Designing a nanobody against a Rhizobium DUF1488 protein

How does a binder hold on to a surface that is partly oily and partly charged? Our site on the DUF1488 domain-containing protein from Rhizobium has strands bearing hydrophobic side chains, bordered by loops carrying arginine, aspartate and serine. A partner has to cover the nonpolar parts while giving any polar group it buries a substitute for water.

Here is the target: MSLKFVTAFLRSSGENAMIILEEAGCNQIAVVDKQALLDVASPPRADETRLQENIELFCDIVRAKHCVKDIASDGRIHISAGDVSKWKSDPGHRH

And here is the starting nanobody: QVQLVESGGGLVQPGGSLRLSCVASGFTFSSGSRYSMGWFRQAPGKEREGLSLIAYNDPSDTSYSDSVKGRFTISRDNAKNTVYLQMNSLKPEDTAVYYCVALILESGRWYLYWGQGTQVTVSS

Backbone model:
Amino acid sequence: MSLKFVTAFLRSSGENAMIILEEAGCNQIAVVDKQALLDVASPPRADETRLQENIELFCDIVRAKHCVKDIASDGRIHISAGDVSKWKSDPGHRH
Amino acid sequence: QVQLVESGGGLVQPGGSLRLSCVASGFTFSSGSRYSMGWFRQAPGKEREGLSLIAYNDPSDTSYSDSVKGRFTISRDNAKNTVYLQMNSLKPEDTAVYYCVALILESGRWYLYWGQGTQVTVSS
Repeated sequence: MSLKFVTAFLRSSGENAMIILEEAGCNQIAVVDKQALLDVASPPRADETRLQENIELFCDIVRAKHCVKDIASDGRIHISAGDVSKWKSDPGHRH
Repeated sequence: QVQLVESGGGLVQPGGSLRLSCVASGFTFSSGSRYSMGWFRQAPGKEREGLSLIAYNDPSDTSYSDSVKGRFTISRDNAKNTVYLQMNSLKPEDTAVYYCVALILESGRWYLYWGQGTQVTVSS
């Protein structure tokens, strides 16, 4: 049983993104900060295309954090540029 | 219990406009709960698509999918427990069942509640 992607938005107020996933009748919300969007690929961009092109990678990071209960007090999983950097540098992550 | 009732769907010609409304009830949420309301749609043979969300505590905290950005506007009237979707410049590809949703944090968990849906058909 794993989190299934539902949808993602680029948020109007700040160029960060929100991802909604679901598992067993509950939902998990993730927030991808602007720097994570800029850093996930070249050239640096924080637009909807960047989000959608990399949605599988972000969802994999969400699933990993969910598994270890790395969940903020607001019930959301936050993805930082550091999370992206660590994910991409791990030889076990081929995404 | 949370109930969401949509209205305002119908048949409209390309380039036309519609305004959807969703009345919410059953807000017996714990103090300090955060939630958003918004809209999804599902076209025949396609997966559900998230369209827009608006935060309860900040009406300027909105999100839109690229497919509707600039054409659709979400708004809310807290006194009436109602969220709206103003749909302008409608295209045939906007034909779908439109669902009101509420995304609610309860006891440390998020829940997505769905209305029954209202049909929007854009056709010549």

All the structures and outcomes we will discuss are computed predictions, and none is a measurement. Each round makes a mutation in the baseline, meaning the best nanobody so far, and compares the result with it. Residues are numbered sequentially along each chain, not by an antibody scheme.

Round 1. We begin with W110S, in the binder's CDR3 loop. The tryptophan lies against target N27, I29, G75 and R76, pairs backbone to backbone with N27, and hydrogen bonds to the G75 backbone. The mutation is predicted to be severely damaging. No reliable binding pose emerges, probably because serine is far too small to cover that surface.

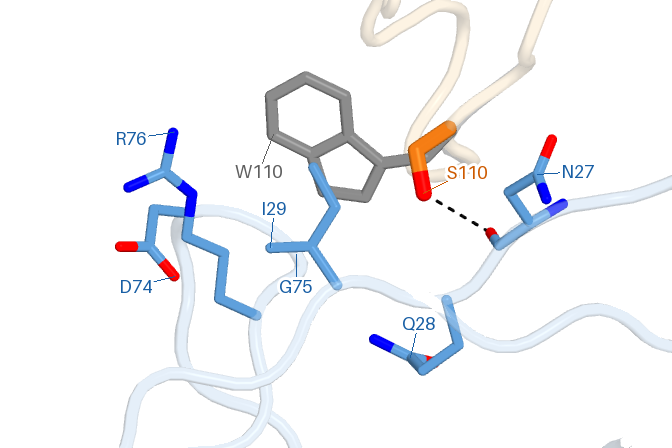
W110S is shown with the old side chain in gray, the new one in orange, and target residues including N27, I29, G75 and R76 in blue. Only one of the repeated predictions is pictured each time, with dashes for its possible hydrogen bonds; the text follows the consensus of the predictions, so the two can differ.

Round 2. W110L puts leucine in place of the same tryptophan, which spans the target's N27 strand and G75 loop. This is predicted to impair binding greatly, and the nanobody can no longer be placed with confidence. Leucine is hydrophobic, so oiliness alone seems a poor substitute for the broad indole ring.

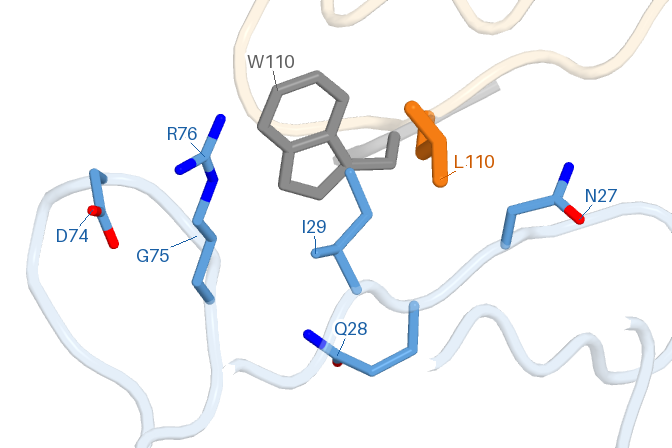
W110L is shown beside target N27, I29, G75 and R76.

Round 3. Now turn to CDR2, where L53V shortens a leucine that rests against target F9 and M18. The variant is far inferior by the score, and its position on the target is uncertain. Valine branches close to the backbone and may fail to reach those hydrophobic strand residues.

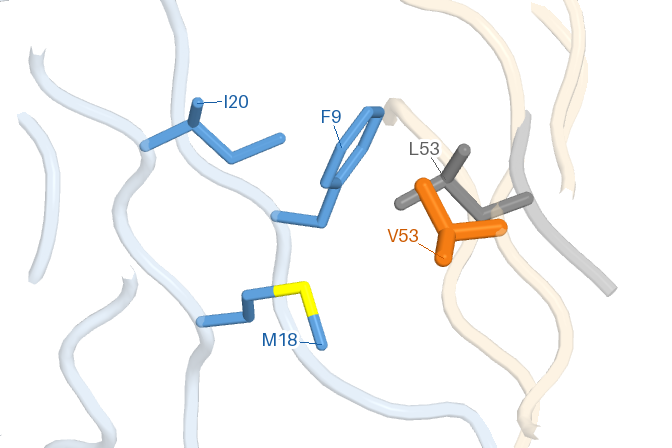
L53V appears with target F9, M18 and I20.

Round 4. Y111F removes the hydroxyl from a CDR3 tyrosine that touches target C26. The mutation is predicted to be tolerated, with no real gain, so the baseline keeps tyrosine. Phenylalanine still meets C26, which suggests that the ring makes this contact and the hydroxyl adds little.

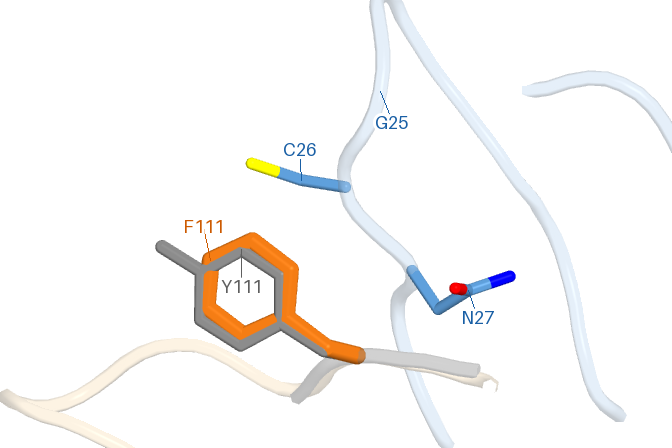
Y111F is drawn with target G25, C26 and N27.

Round 5. W110M offers a flexible, sulfur-containing chain where tryptophan contacts target N27, I29, G75 and R76. It is predicted to be highly damaging, and no dependable complex results. Methionine can adapt its shape, but presumably cannot supply a rigid face or the indole's hydrogen bond donor.

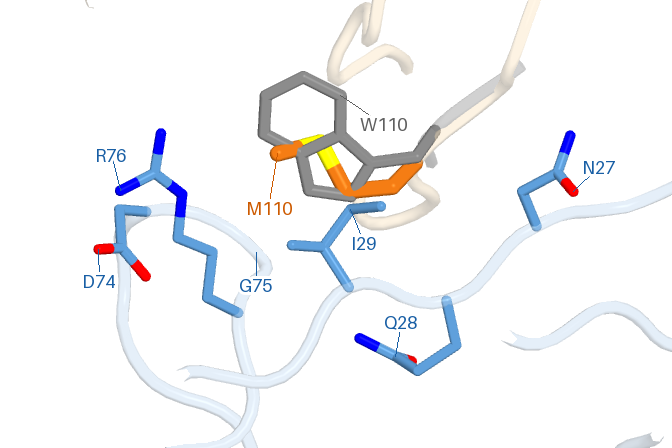
W110M appears alongside target N27, I29, G75 and R76.

Round 6. Further along CDR3, L112Y replaces a leucine whose backbone hydrogen bonds to target N27. The change is predicted to impair binding sharply, leaving the pose unresolved. Tyrosine has the same backbone, so that bond does not explain the result. Perhaps the larger side chain does not fit.

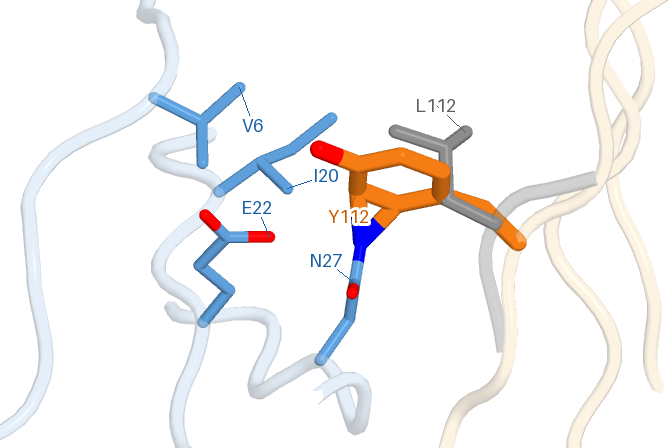
L112Y is shown with target V6, I20, E22 and N27.

Round 7. L112N swaps that leucine, with its backbone bond to target N27, for a polar residue of similar size. By the score it is far inferior, again without a trustworthy pose. Bulk cannot explain both results, so I infer that leucine's shape and nonpolar character together help position this stretch of CDR3.

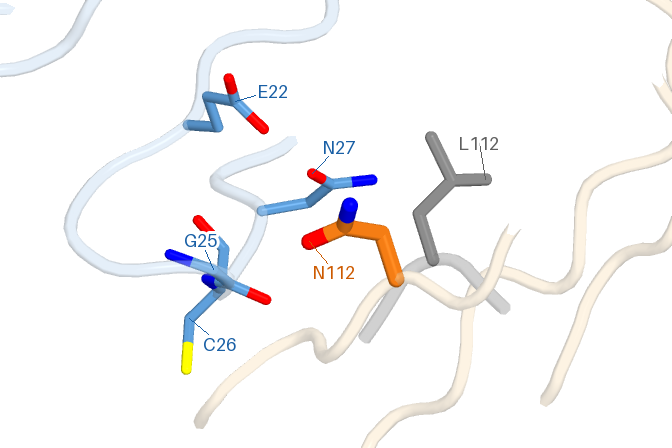
L112N is shown with target E22, G25, C26 and N27.

Round 8. W110Q puts an amide in place of the tryptophan that covers target I29 and bonds to N27 and G75. The mutation is predicted to be very damaging, and the complex is poorly defined. Glutamine can donate a hydrogen bond, but apparently that is not enough without the ring.

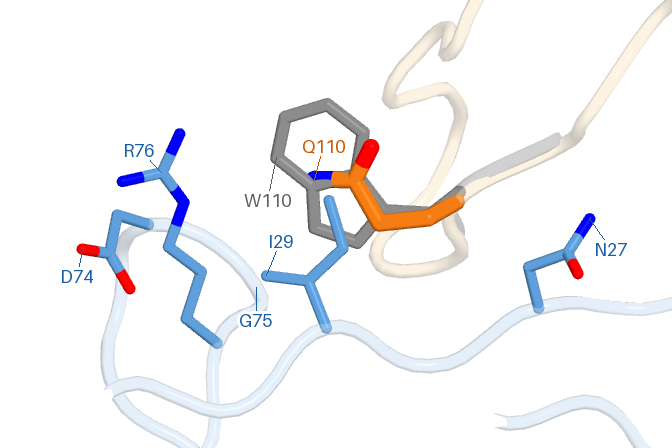
W110Q is drawn beside target N27, I29, G75 and R76.

Round 9. L53I moves the branch point of the side chain facing target F9 and M18. It is predicted to be tolerated, about level with the baseline, and is not carried forward. Isoleucine keeps both contacts, likely because it has leucine's volume. Binder W110 also gains a hydrogen bond to the target D74 backbone, with no evident net benefit.

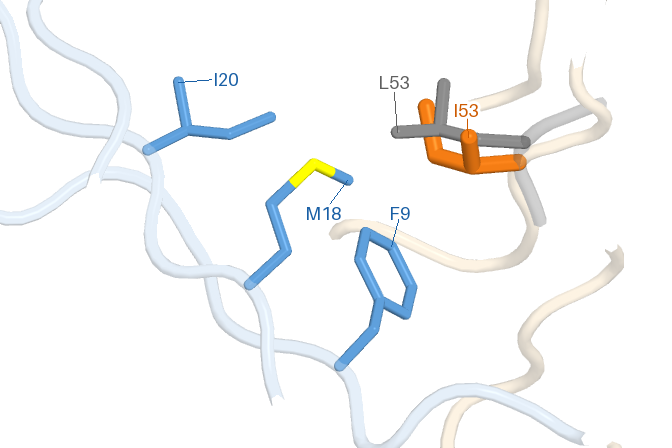
L53I appears beside target F9, M18 and I20.

Round 10. L53Y brings a phenol ring to the spot where leucine meets target F9 and M18. This is predicted to impair binding severely, and no convincing pose is found. The rigid ring may crowd the patch, and its hydroxyl may lack a partner.

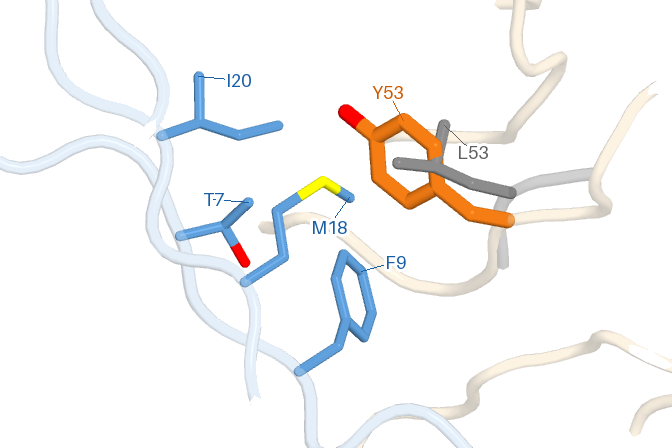
L53Y is drawn with target T7, F9, M18 and I20.

Round 11. L53M exchanges the leucine against target F9 and M18 for an unbranched chain. The two designs are comparable by the score, so leucine stays. Methionine preserves both contacts, and elsewhere binder R34 forms a salt bridge with target D74. A flexible hydrophobic chain of about leucine's size seems able to fit here.

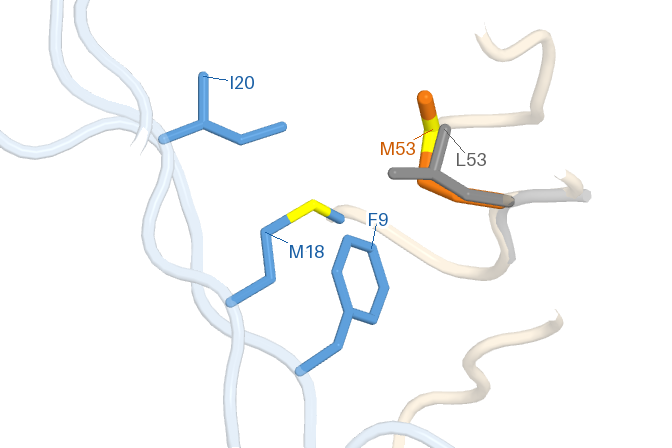
L53M is shown with target F9, M18 and I20.

Round 12. With L53W, the largest side chain replaces the leucine touching target F9 and M18. The result is far inferior by the score, with no settled arrangement of the two proteins. The indole probably needs more room than this position offers.

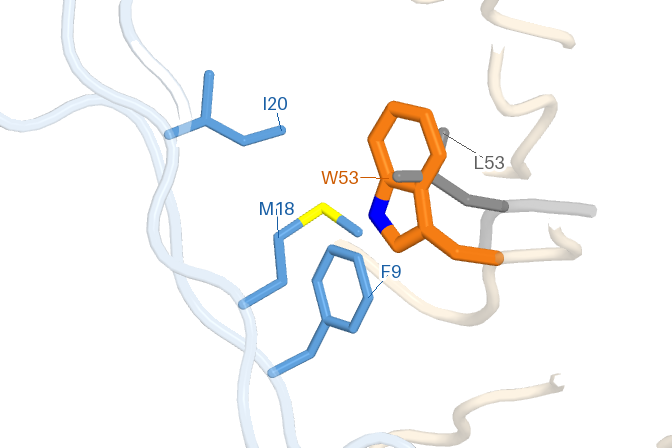
L53W appears with target F9, M18 and I20.

Round 13. L53F presents a purely hydrocarbon ring to leucine's partners, target F9 and M18. It is predicted to be damaging, though less drastically than tyrosine or tryptophan. The pose is still unreliable. Since all three aromatics lose ground, ring size or shape looks like the shared problem.

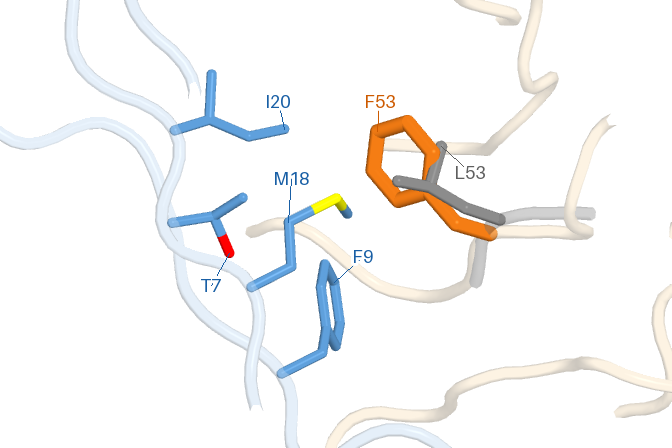
L53F is shown beside target T7, F9, M18 and I20.

Round 14. Back in CDR3, L103I alters a leucine that leans on target I29. The mutation is predicted to impair binding greatly, and the nanobody has no credible placement. These residues are isomers, so shape is the likely cause: branching next to the backbone may disturb the I29 contact or the loop's conformation.

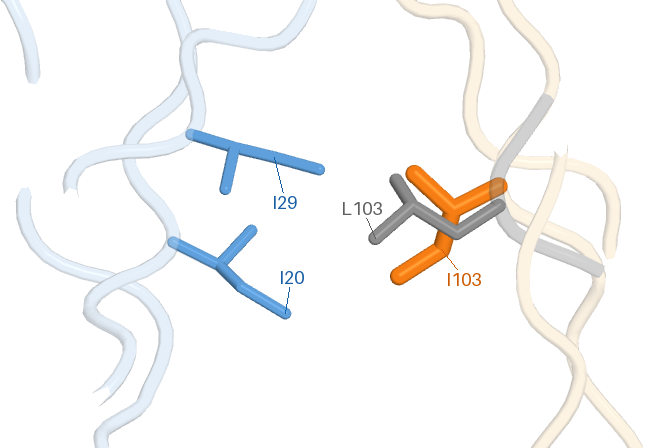
L103I is drawn with target I20 and I29.

Round 15. L105F, also in CDR3, enlarges a leucine that only grazes target D74. It is predicted to be strongly advantageous and becomes the baseline. Phenylalanine settles against target D74 and G75. Binder W110 gains a hydrogen bond to the D74 backbone, and the backbone of binder D66 gains one to target E48. Glycine leaves its backbone exposed, so a flat ring plausibly suits this loop and steadies the neighboring contacts.

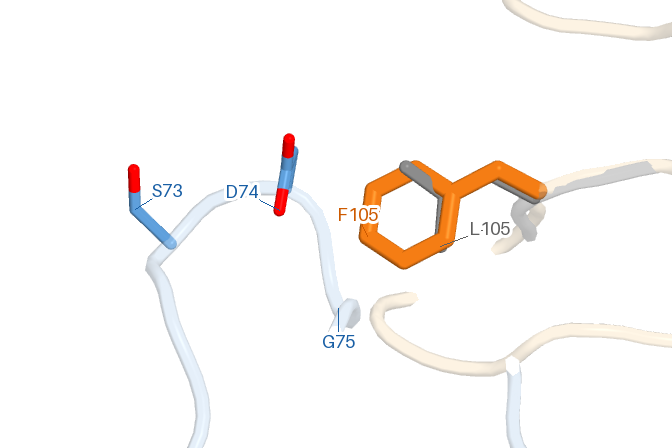
L105F appears alongside target S73, D74 and G75.

Round 16. G32I adds a branched side chain to a CDR1 glycine that has no persistent contact with the target. The variant is superior by the score, and we carry it forward together with F105. Isoleucine makes no lasting contact either, and the backbone of binder G50 loses its hydrogen bond to target T7. The contacts do not explain the gain, although replacing glycine might stiffen CDR1.

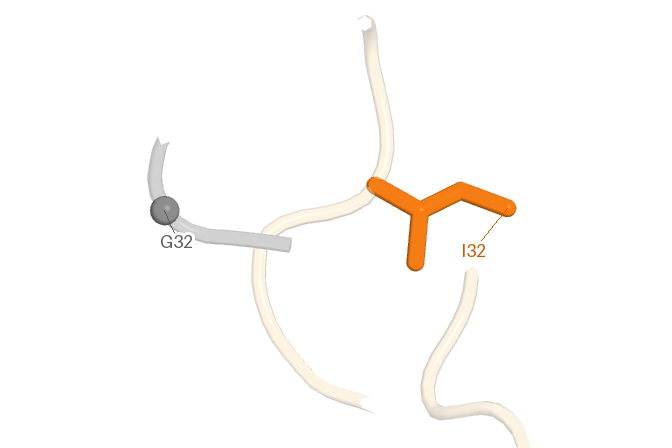
G32I is shown with the old binder laid onto the new pose and no target residue near enough to draw.

Round 17. W110I replaces the tryptophan that lies against target N27, I29, G75 and R76 and now also bonds to the D74 backbone. It is predicted to be severely damaging, so tryptophan stays. No reliable pose remains, suggesting that even with F105 on the same target loop, a compact aliphatic group cannot stand in for the indole.

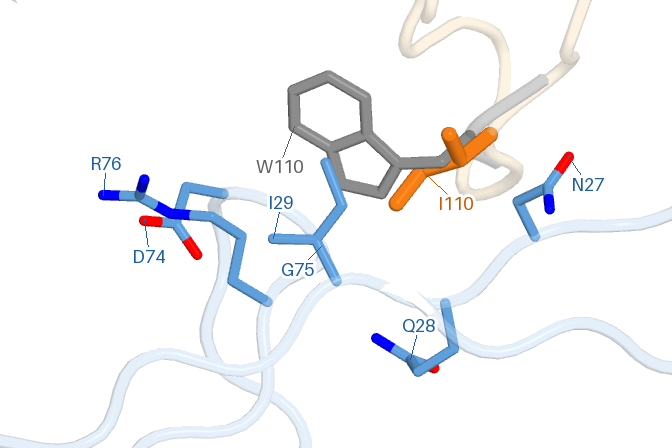
W110I is drawn with target N27, I29, D74, G75 and R76.

Round 18. L53I returns on the updated baseline, where leucine still touches target F9 and M18. This time it is predicted to impair binding, and we keep leucine. Isoleucine retains both partners, so the contacts do not tell us why. A substitution tolerated in one background can apparently carry a cost in another.

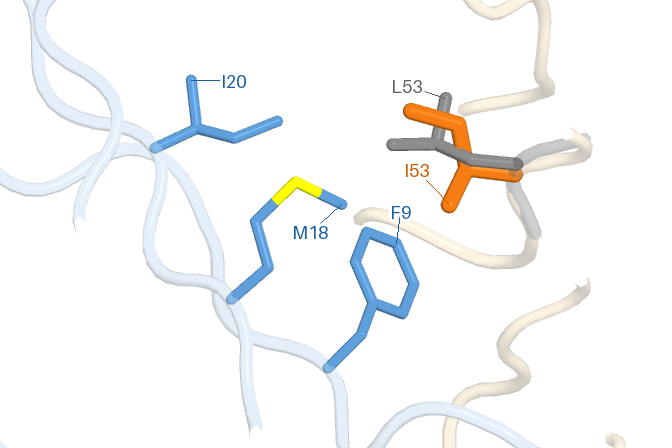
L53I is shown next to target F9, M18 and I20.

The best design overall combines G32I and L105F. It is far superior to the start by the score, and its interface is predicted with confidence.

Its sequence is: QVQLVESGGGLVQPGGSLRLSCVASGFTFSSISRYSMGWFRQAPGKEREGLSLIAYNDPSDTSYSDSVKGRFTISRDNAKNTVYLQMNSLKPEDTAVYYCVALIFESGRWYLYWGQGTQVTVSS

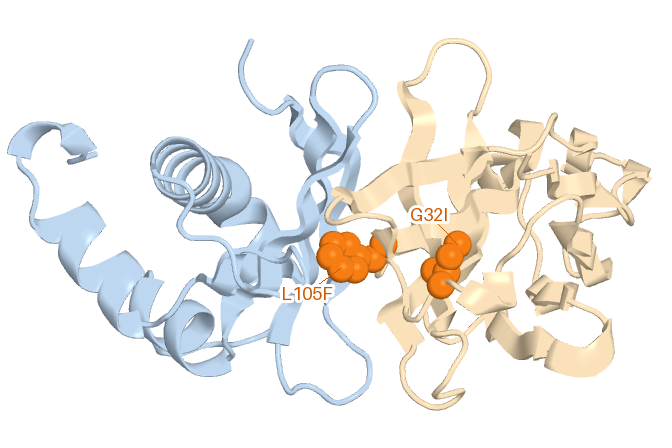
The whole final complex has the target in pale blue and the binder in pale orange, with the changed side chains, I32 and F105, as orange spheres.

So what does this target want? In CDR3, the predictions favor tryptophan at 110, bridging the target's N27 and I29 to its loop from D74 to R76, and phenylalanine at 105 against D74 and G75. They favor leucine at 103 beside target I29 and at 112 beside N27, and accept either tyrosine or phenylalanine at 111 against C26. The target's F9 and M18 call for a medium-sized, nonaromatic hydrophobic residue at binder position 53, with leucine the safest choice. Away from the contacts, isoleucine is preferred to glycine at 32.

The modelled interface also uses binder F40 against target V6 and T7, binder S63 against F9, binder D61 in a salt bridge with R11, and binder T62 hydrogen bonded to S12. Like charges remain close where binder R34 approaches target R76 and binder D66 meets target E48. None of these binder positions is varied here, so their preferences remain open.

The predictions argue against replacing W110, shortening L53 or making it aromatic, shifting the branch of L103, and putting tyrosine or asparagine at 112. They favor preserving those close fits and adding a flat ring where the binder only brushes the target's loop.